User: The target is a protein annotated as "Polyketide cyclase / dehydrase and lipid transport": MIDDDVSDGPVVRLGKPGAGPGPARLSLSGPTQPYEDEPTLDFLVRADGPWGSVETSVRTWNGDGLDAFFASLAEDFRGWAGARTWHSLSYDLTLSAEHHPGGHVHLTWGIHDRAPSEEWHFEVTTVHAAGEDMRSLAGEIRTFLTSVAD

The starting nanobody, numbered sequentially, is: QVQLVESGGGLVQAGGSLRLSCAASGATSILKAMTWFRQAPGKEREFVAAVILSNGYTTYLPSVKGRFTISRDNAKNTVYLQMSSLKPEDTAVYYCGGFDPRRDSYRDDKFYWGQGTQVTVSS

Backbone model:
């Protein structure tokens, strides 16, 4: 199966499409800087699967530390106890990261409608090998968040 | 329902330092970030620095990065802006902003604002 890619420009894709009737996939796309005098960085987050799709716009200040969050997860490849969390300032996008035995990180991505008093939210989990896969993802996130800067 | 009071402004010579404070009171648990903005006469309000209260992440206007440091004291509900190597172009009224994601609007409507404190940097 070949999915049409309608996104132009910078994108981060997880849970890759096209490997058969696929698991849900997650993407970040469409980064913009709407103001010259403010470090506002907006982007789209989208989850796709056999059930359909969910997409929302996320507003951050230079990524709200998302790049540093991923860098810290990659650095701690030996693991940590419990969940490490991140959220965008408006709670449009949330993350919870758990390190599981066998050397993988489970990332639960939350997509929220009008947090924090939301009527609904949607969660997608992606799984990554600790170490190199997390290091690569951290690099992709940093590149994405800096892709619209001069 | 949230009150923000800035202090620490004043007149300083170029190359000097100032520390601004912003004390938050009232329903402060709704705030998710604290910010500093500034506005020079005849110019639009300009972002300077922010700290995200849940994780301590900070971000800065590029022209002040390395010279200004935002920090917080959670016990006192106070955020500071340490300003060093001040230049005449840093002259402005500095406003503390408290970010509340539940305020339904974009850019300026999601903030509670203080009254501002004047910083004047002489050459």
């Amino acid at each position: 199966m070949i999915d049409d890619d309608v996104s132009d420009g910078p994108v981060v894709r997880l849970g890759k499409p096209g490997a058969g009737p696929g698991p849900a996939r997650l993407s970040l796309s469409g980064p913009t800087q709407p103001y010259e005098d403010e470090p506002t960085l907006d982007f789209l987050v989208r989850a796709d699967g056999p059930w359909g799709s969910v997409e929302t716009s996320v507003r951050t200040w230079n990524g709200d530390g998302l790049d540093a969050f991923f860098a810290s997860l990659a650095e701690d490849f030996r693991g940590w106890a419990g969940a490490r969390t991140w959220h965008s300032l408006s709670y449009d996008l949330t993350l919870s990261a758990e390190h599981h035995p066998g050397g993988h990180v489970h990332l639960t991505w939350g997509i929220h409608d009008r947090a924090p008093s939301e009527e609904w939210h949607f969660e997608v989990t992606t799984v990554h090998a600790a170490g190199e896969d997390m290091r690569s993802l951290a690099g992709e996130i940093r590149t994405f968040l800096t892709s619209v800067a001069d | 329902q949230v009150q923000l009071v800035e202090s620490g402004g004043g007149l300083v010579q170029a190359g000097g330092s100032l520390r601004l404070s912003c004390a938050a009171s009232g329903a402060t648990s709704i705030l998710k970030a604290m910010t500093w903005f500034r506005q020079a006469p005849g110019k639009e309000r300009e972002f300077v620095a922010a700290v995200i209260l849940s994780n301590g992440y900070t971000t800065y206007l590029p022209s002040v990065k390395g010279r200004f440091t935002i920090s917080r004291d959670n016990a006192k509900n106070t955020v500071y802006l340490q300003m060093s190597s001040l230049k005449p172009e840093d002259t402005a009224v500095y406003y503390c902003g408290g970010f509340d994601p539940r305020r339904d609007s974009y850019r300026d409507d999601k903030f509670y604002w203080g009254q501002g404190t004047q910083v004047t940097v002489s050459s």

Advisor: Every structure and outcome here is a prediction, with no binding measurements behind it.

User: The first round is A50M/R107Q. Ala50 in the binder's CDR2 rests against target Trp61, while Arg107 in CDR3 touches target Tyr35 and forms a salt bridge with Glu38. Does this variant hold the target differently?

Advisor: Yes, it is predicted to lose hold, and has no reliable pose. Methionine may crowd Trp61, and glutamine lacks the charge for a salt bridge, but either could be responsible. The starting design remains the current lead.

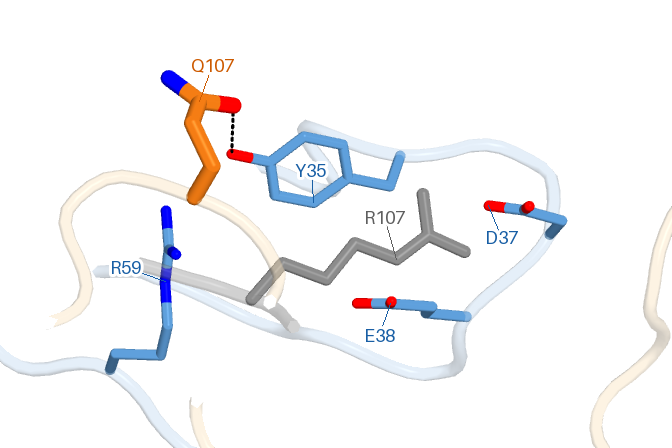
R107Q near target Tyr35, Asp37, Glu38 and Arg59, with the old side chain gray, the new one orange and target residues blue. Only one of the repeated predictions is pictured each time, with dashes for its possible hydrogen bonds; the text goes by what most predictions agree on, which may be fewer bonds.

User: In CDR2, Ser54 hydrogen-bonds to target His87, and Tyr57 lies against target Asp64 and Gly65. Does S54T/Y57W improve binding, or is it a liability?

Advisor: It's a predicted liability, with no dependable placement. Both replacements add bulk, which may fit poorly, though their effects can't be separated.

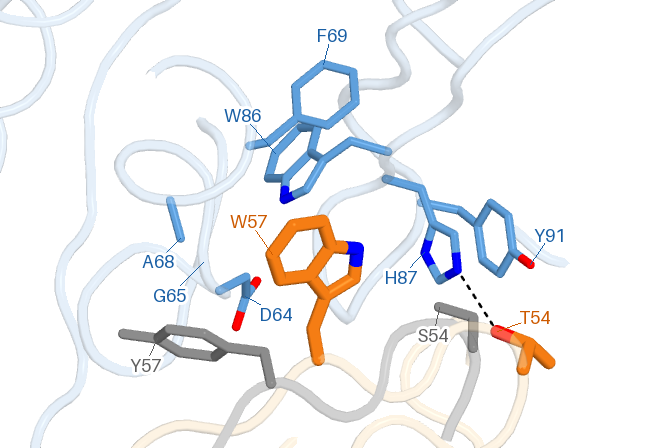
S54T/Y57W near target Asp64, Gly65, Trp86 and His87.

User: Thr59 in CDR2 hydrogen-bonds to target Asn62. What is the expected affinity change for T59S?

Advisor: A decrease, and the pose becomes uncertain. Serine keeps the hydroxyl, so threonine's methyl may help orient it.

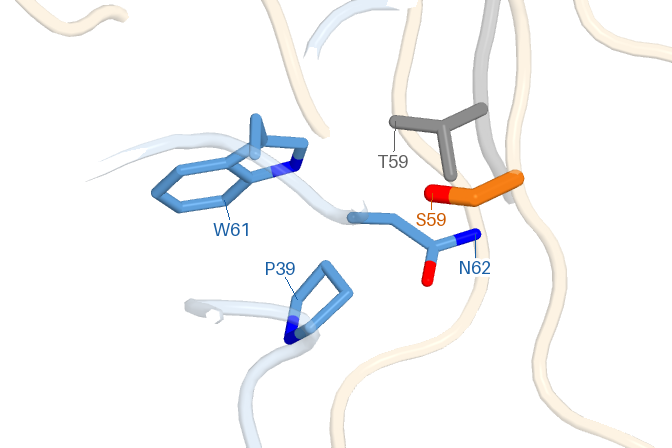
T59S near target Pro39, Trp61 and Asn62.

User: Y57F/Y106R alters the tyrosine lying on target Asp64 and Gly65, plus a CDR3 tyrosine without lasting target contact. Does the grip change?

Advisor: Yes, the modelled grip weakens, and no trustworthy pose emerges. One replacement removes a hydroxyl and the other adds a charge; this round can't say which matters.

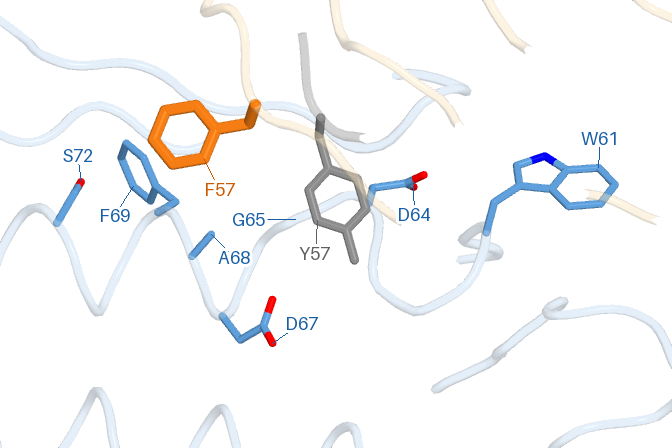
Y57F near target Trp61, Asp64 and Gly65.

User: Does Y57M, at that same contact with target Asp64 and Gly65, help or hurt?

Advisor: It is predicted to hurt, leaving the placement unsettled. A flexible chain probably covers the exposed backbone around Gly65 less well than a flat ring. The starting design still leads.

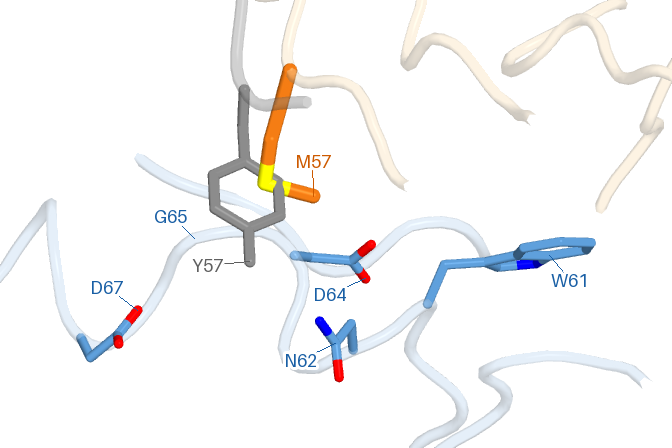
Y57M near target Asn62, Asp64 and Gly65.

User: Phe99 in CDR3 sits against target Trp61 and Leu89. How is affinity expected to change with F99Y?

Advisor: It rises, making this the current lead. Tyrosine keeps those contacts, and binder Lys110 gains a salt bridge with target Glu38. The gain may be indirect, since the new hydroxyl shows no bond to the target.

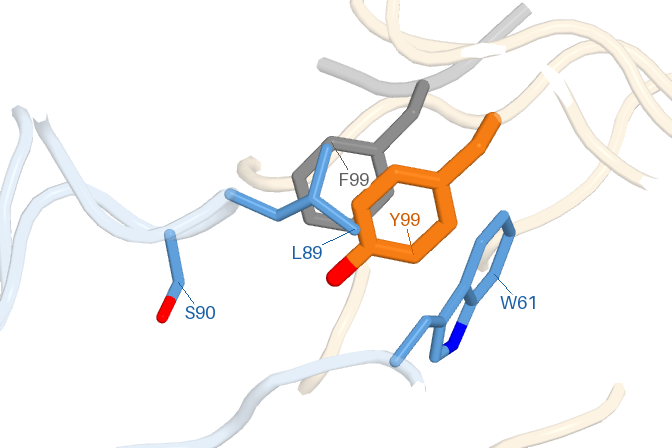
F99Y near target Trp61, Leu89 and Ser90.

User: Lys32 in CDR1 only grazes target Leu89 and Tyr91. With K32E, does the binder hold on differently?

Advisor: Yes, it is predicted to hold better, and K32E joins the current lead. Glu32 hydrogen-bonds to target His87 and Tyr91 and nestles against Tyr91. A carboxylate can accept hydrogen bonds where lysine cannot, which apparently outweighs losing the bond from binder Ser54 to His87 and the Lys110 salt bridge.

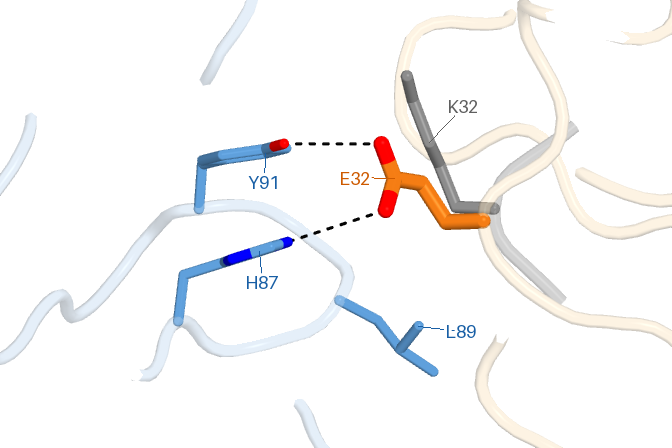
K32E near target His87, Leu89 and Tyr91.

User: Binder Tyr106 has no persistent target contact. Is Y106W an improvement or a liability?

Advisor: Neither; it's computed to be neutral and isn't kept. Tryptophan doesn't engage the target either, so its larger ring seems to add nothing.

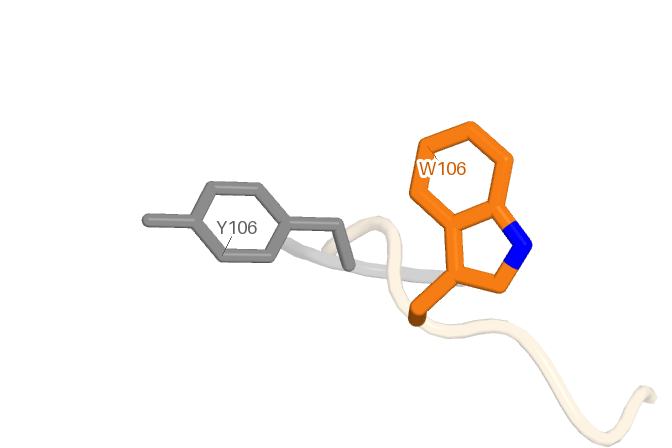
Y106W, with no target residue close enough to draw.

User: Binder Ser54 now just brushes target His87. What affinity change is expected from S54A?

Advisor: A decrease, so serine stays. Alanine makes no lasting contact. Such a faint interaction hardly explains the drop; the hydroxyl might help shape CDR2.

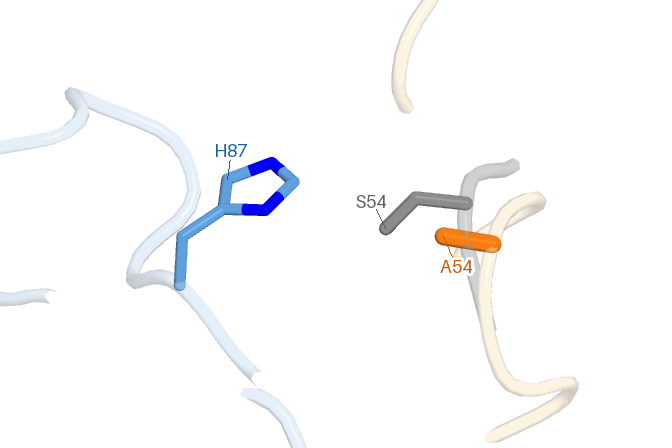
S54A near target His87.

User: Pro101 in CDR3 rests on target Leu89 and Ser90. Does P101I alter the hold?

Advisor: Yes, the predicted hold weakens, so proline stays. Isoleucine touches Ser90 but leaves Leu89, and binder Glu32 loses its bond to target His87. Proline's rigid ring probably keeps the loop seated.

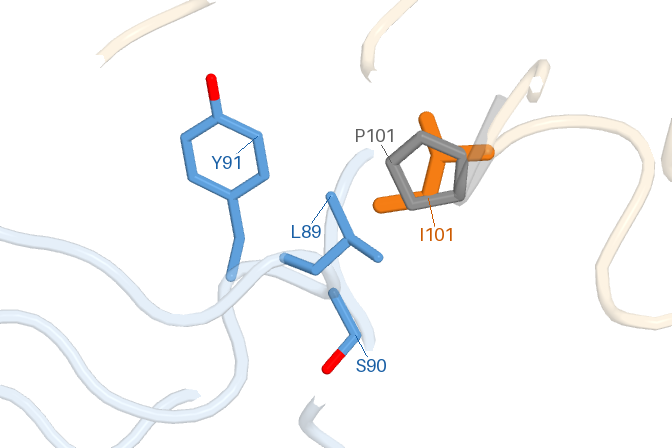
P101I near target Leu89, Ser90 and Tyr91.

User: Neither Tyr106 nor Asp108 in CDR3 steadily touches the target. Does Y106W/D108G help or hurt?

Advisor: Neither, in the predictions, and the current lead stands. Both new residues also stay clear of the target, which likely explains the tolerance.

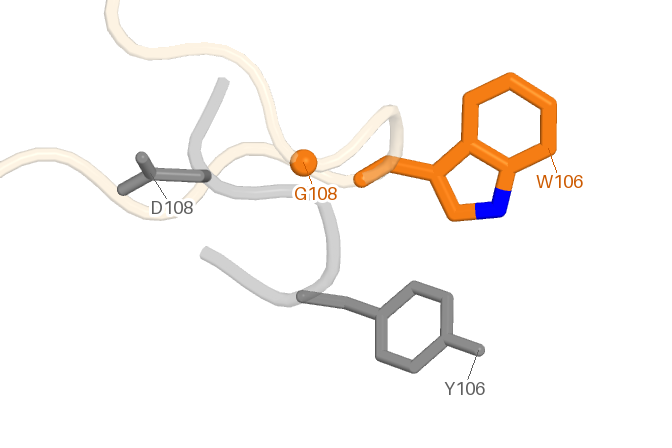
Y106W/D108G, with the old binder laid onto the new pose and no target residue close enough to draw.

User: Phe111 in CDR3 leans on target Trp61. What should F111H do to affinity?

Advisor: An increase is expected, and it joins the current lead. Histidine still contacts Trp61. A smaller, polar ring may suit this spot near the acidic target Glu38, but no new bond explains the gain.

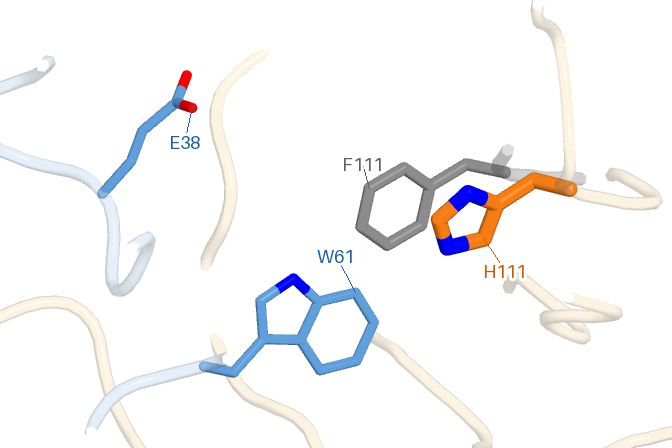
F111H near target Glu38 and Trp61.

User: Y99F reverts the ring lying on target Trp61 and Leu89. Does the binder hold any differently?

Advisor: Not really; the modelled hold is about the same, so Tyr99 stays. Phenylalanine makes the same contacts, suggesting the hydroxyl is dispensable in this background.

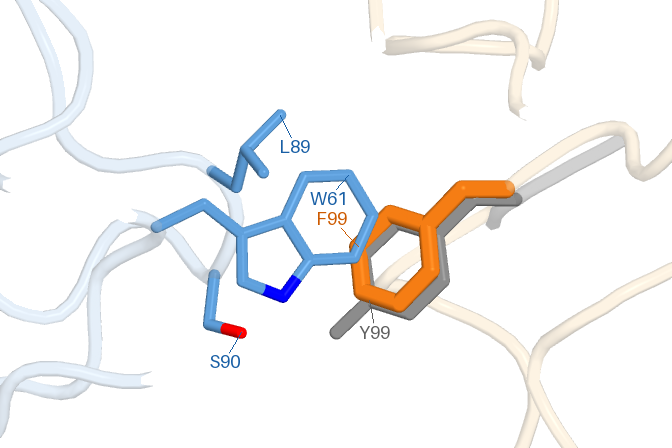
Y99F near target Trp61, Leu89 and Ser90.

User: Asn55 in CDR2 hydrogen-bonds to the backbone of target Asp64. Is N55M a benefit or a liability?

Advisor: A predicted liability, so it is dropped. Methionine reaches target Phe69 and Trp86, but that greasy contact apparently can't repay the lost hydrogen bond.

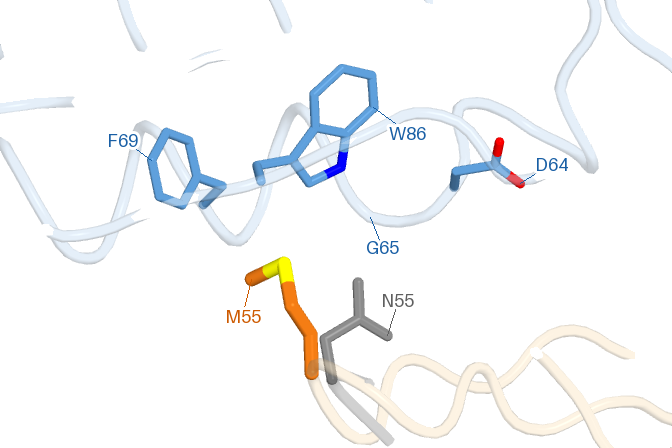
N55M near target Asp64, Gly65, Phe69 and Trp86.

User: Binder Tyr57 now hydrogen-bonds to the backbone of target Asn62, besides covering Asp64 and Gly65. What is the expected affinity change for Y57K?

Advisor: A large decrease, with no credible pose. Although Asp64 is acidic, a positive charge seems a poor substitute for the ring. Tyrosine stays.

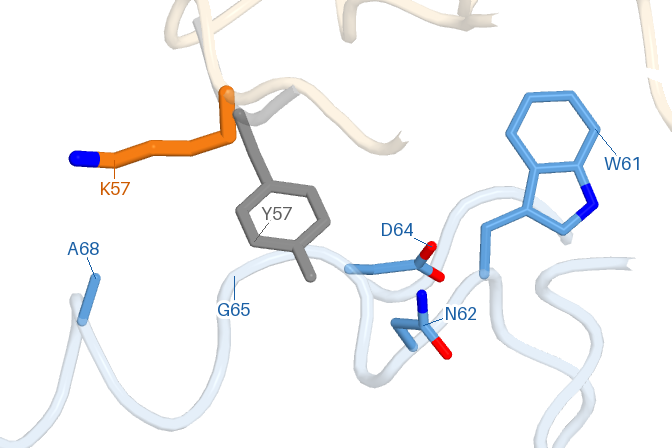
Y57K laid onto the earlier design's pose, near target Asn62, Asp64 and Gly65.

User: In CDR1, Glu32 bonds to target His87 and Tyr91, and Ala33 touches target Trp61. Does E32I/A33I change the grip?

Advisor: Yes, the predicted grip is far weaker and the pose unresolved, so neither is kept. Ile32 can't form those hydrogen bonds, and Ile33 may crowd Trp61; their shares are unknown.

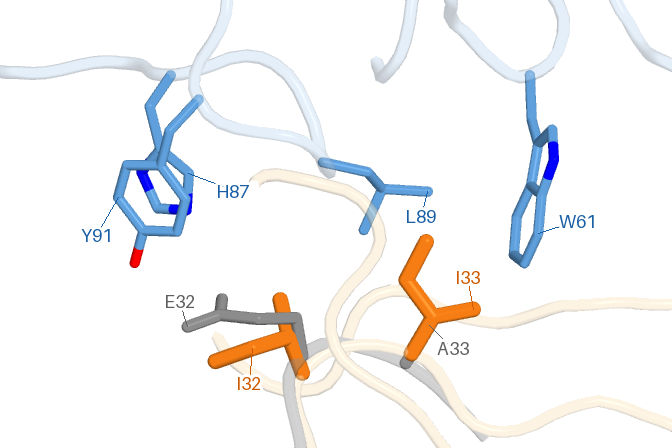
E32I/A33I laid onto the earlier design's pose, near target Trp61, His87, Leu89 and Tyr91.

User: Binder Tyr57 bonds to target Asn62 and covers Asp64 and Gly65, while binder Tyr99 contacts target Trp61 and Leu89. Does Y57F/Y99F improve binding, or is it a liability?

Advisor: It improves predicted binding and becomes the current lead. Phe57 gives up the hydrogen bond but lies against Asn62, Asp64 and Gly65, and Phe99 keeps its contacts. Y99F alone was neutral, which points to Phe57, perhaps seating more snugly without a hydroxyl. The earlier setback with Y57F/Y106R may therefore reflect Arg106 or the different background.

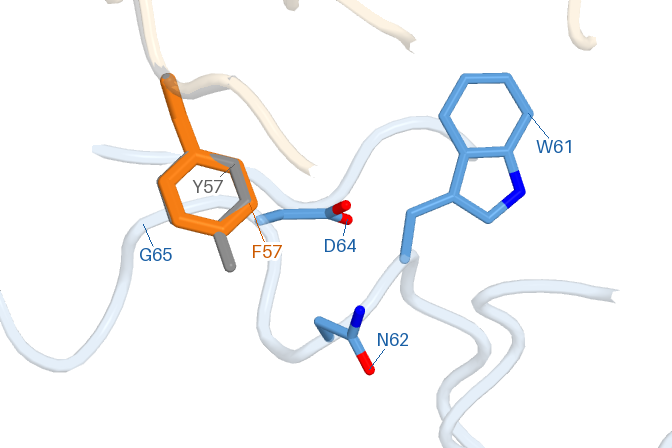
Y57F near target Trp61, Asn62, Asp64 and Gly65.

User: Which design is best overall?

Advisor: This last one, K32E/Y57F/F111H, with position 99 back to phenylalanine. It is predicted to bind far better than the start, with a confidently modelled interface: QVQLVESGGGLVQAGGSLRLSCAASGATSILEAMTWFRQAPGKEREFVAAVILSNGFTTYLPSVKGRFTISRDNAKNTVYLQMSSLKPEDTAVYYCGGFDPRRDSYRDDKHYWGQGTQVTVSS

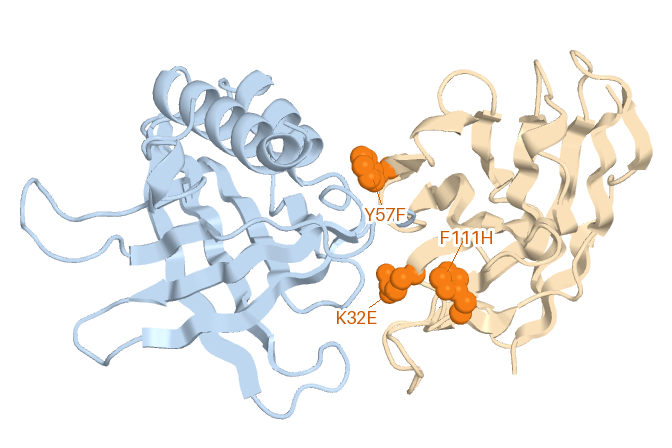
The final complex, with the target pale blue, the binder pale orange and side chains that differ from the start as orange spheres.

User: What does this target want from a binder?

Advisor: The predictions favor enclosing target Trp61, on its strand, with small side chains at binder positions 33, 35 and 50 and rings at 99 and 111. Phenylalanine or tyrosine serves at 99, and histidine is preferred over phenylalanine at 111.

Along the target loop containing Asn62, Asp64 and Gly65, they favor a phenyl ring at binder position 57, with Asn55 and Thr59 supplying hydrogen bonds and Ile52 bridging to target Leu89. Around target Leu89 to Tyr91, they favor the binder's rigid Pro101 and a hydrogen-bond acceptor, Glu32. Binder Phe47 and Arg102 add contacts with target Pro39 and Pro116, though neither was varied.

They disfavor flexible chains at binder position 57, methionine at 55, and trimming Ser54 or Thr59. Extra bulk at 33 or 50 is suspect, though tested only in pairs. Tryptophan at 106, alone or with glycine at 108, stays clear of the target and brings no predicted gain.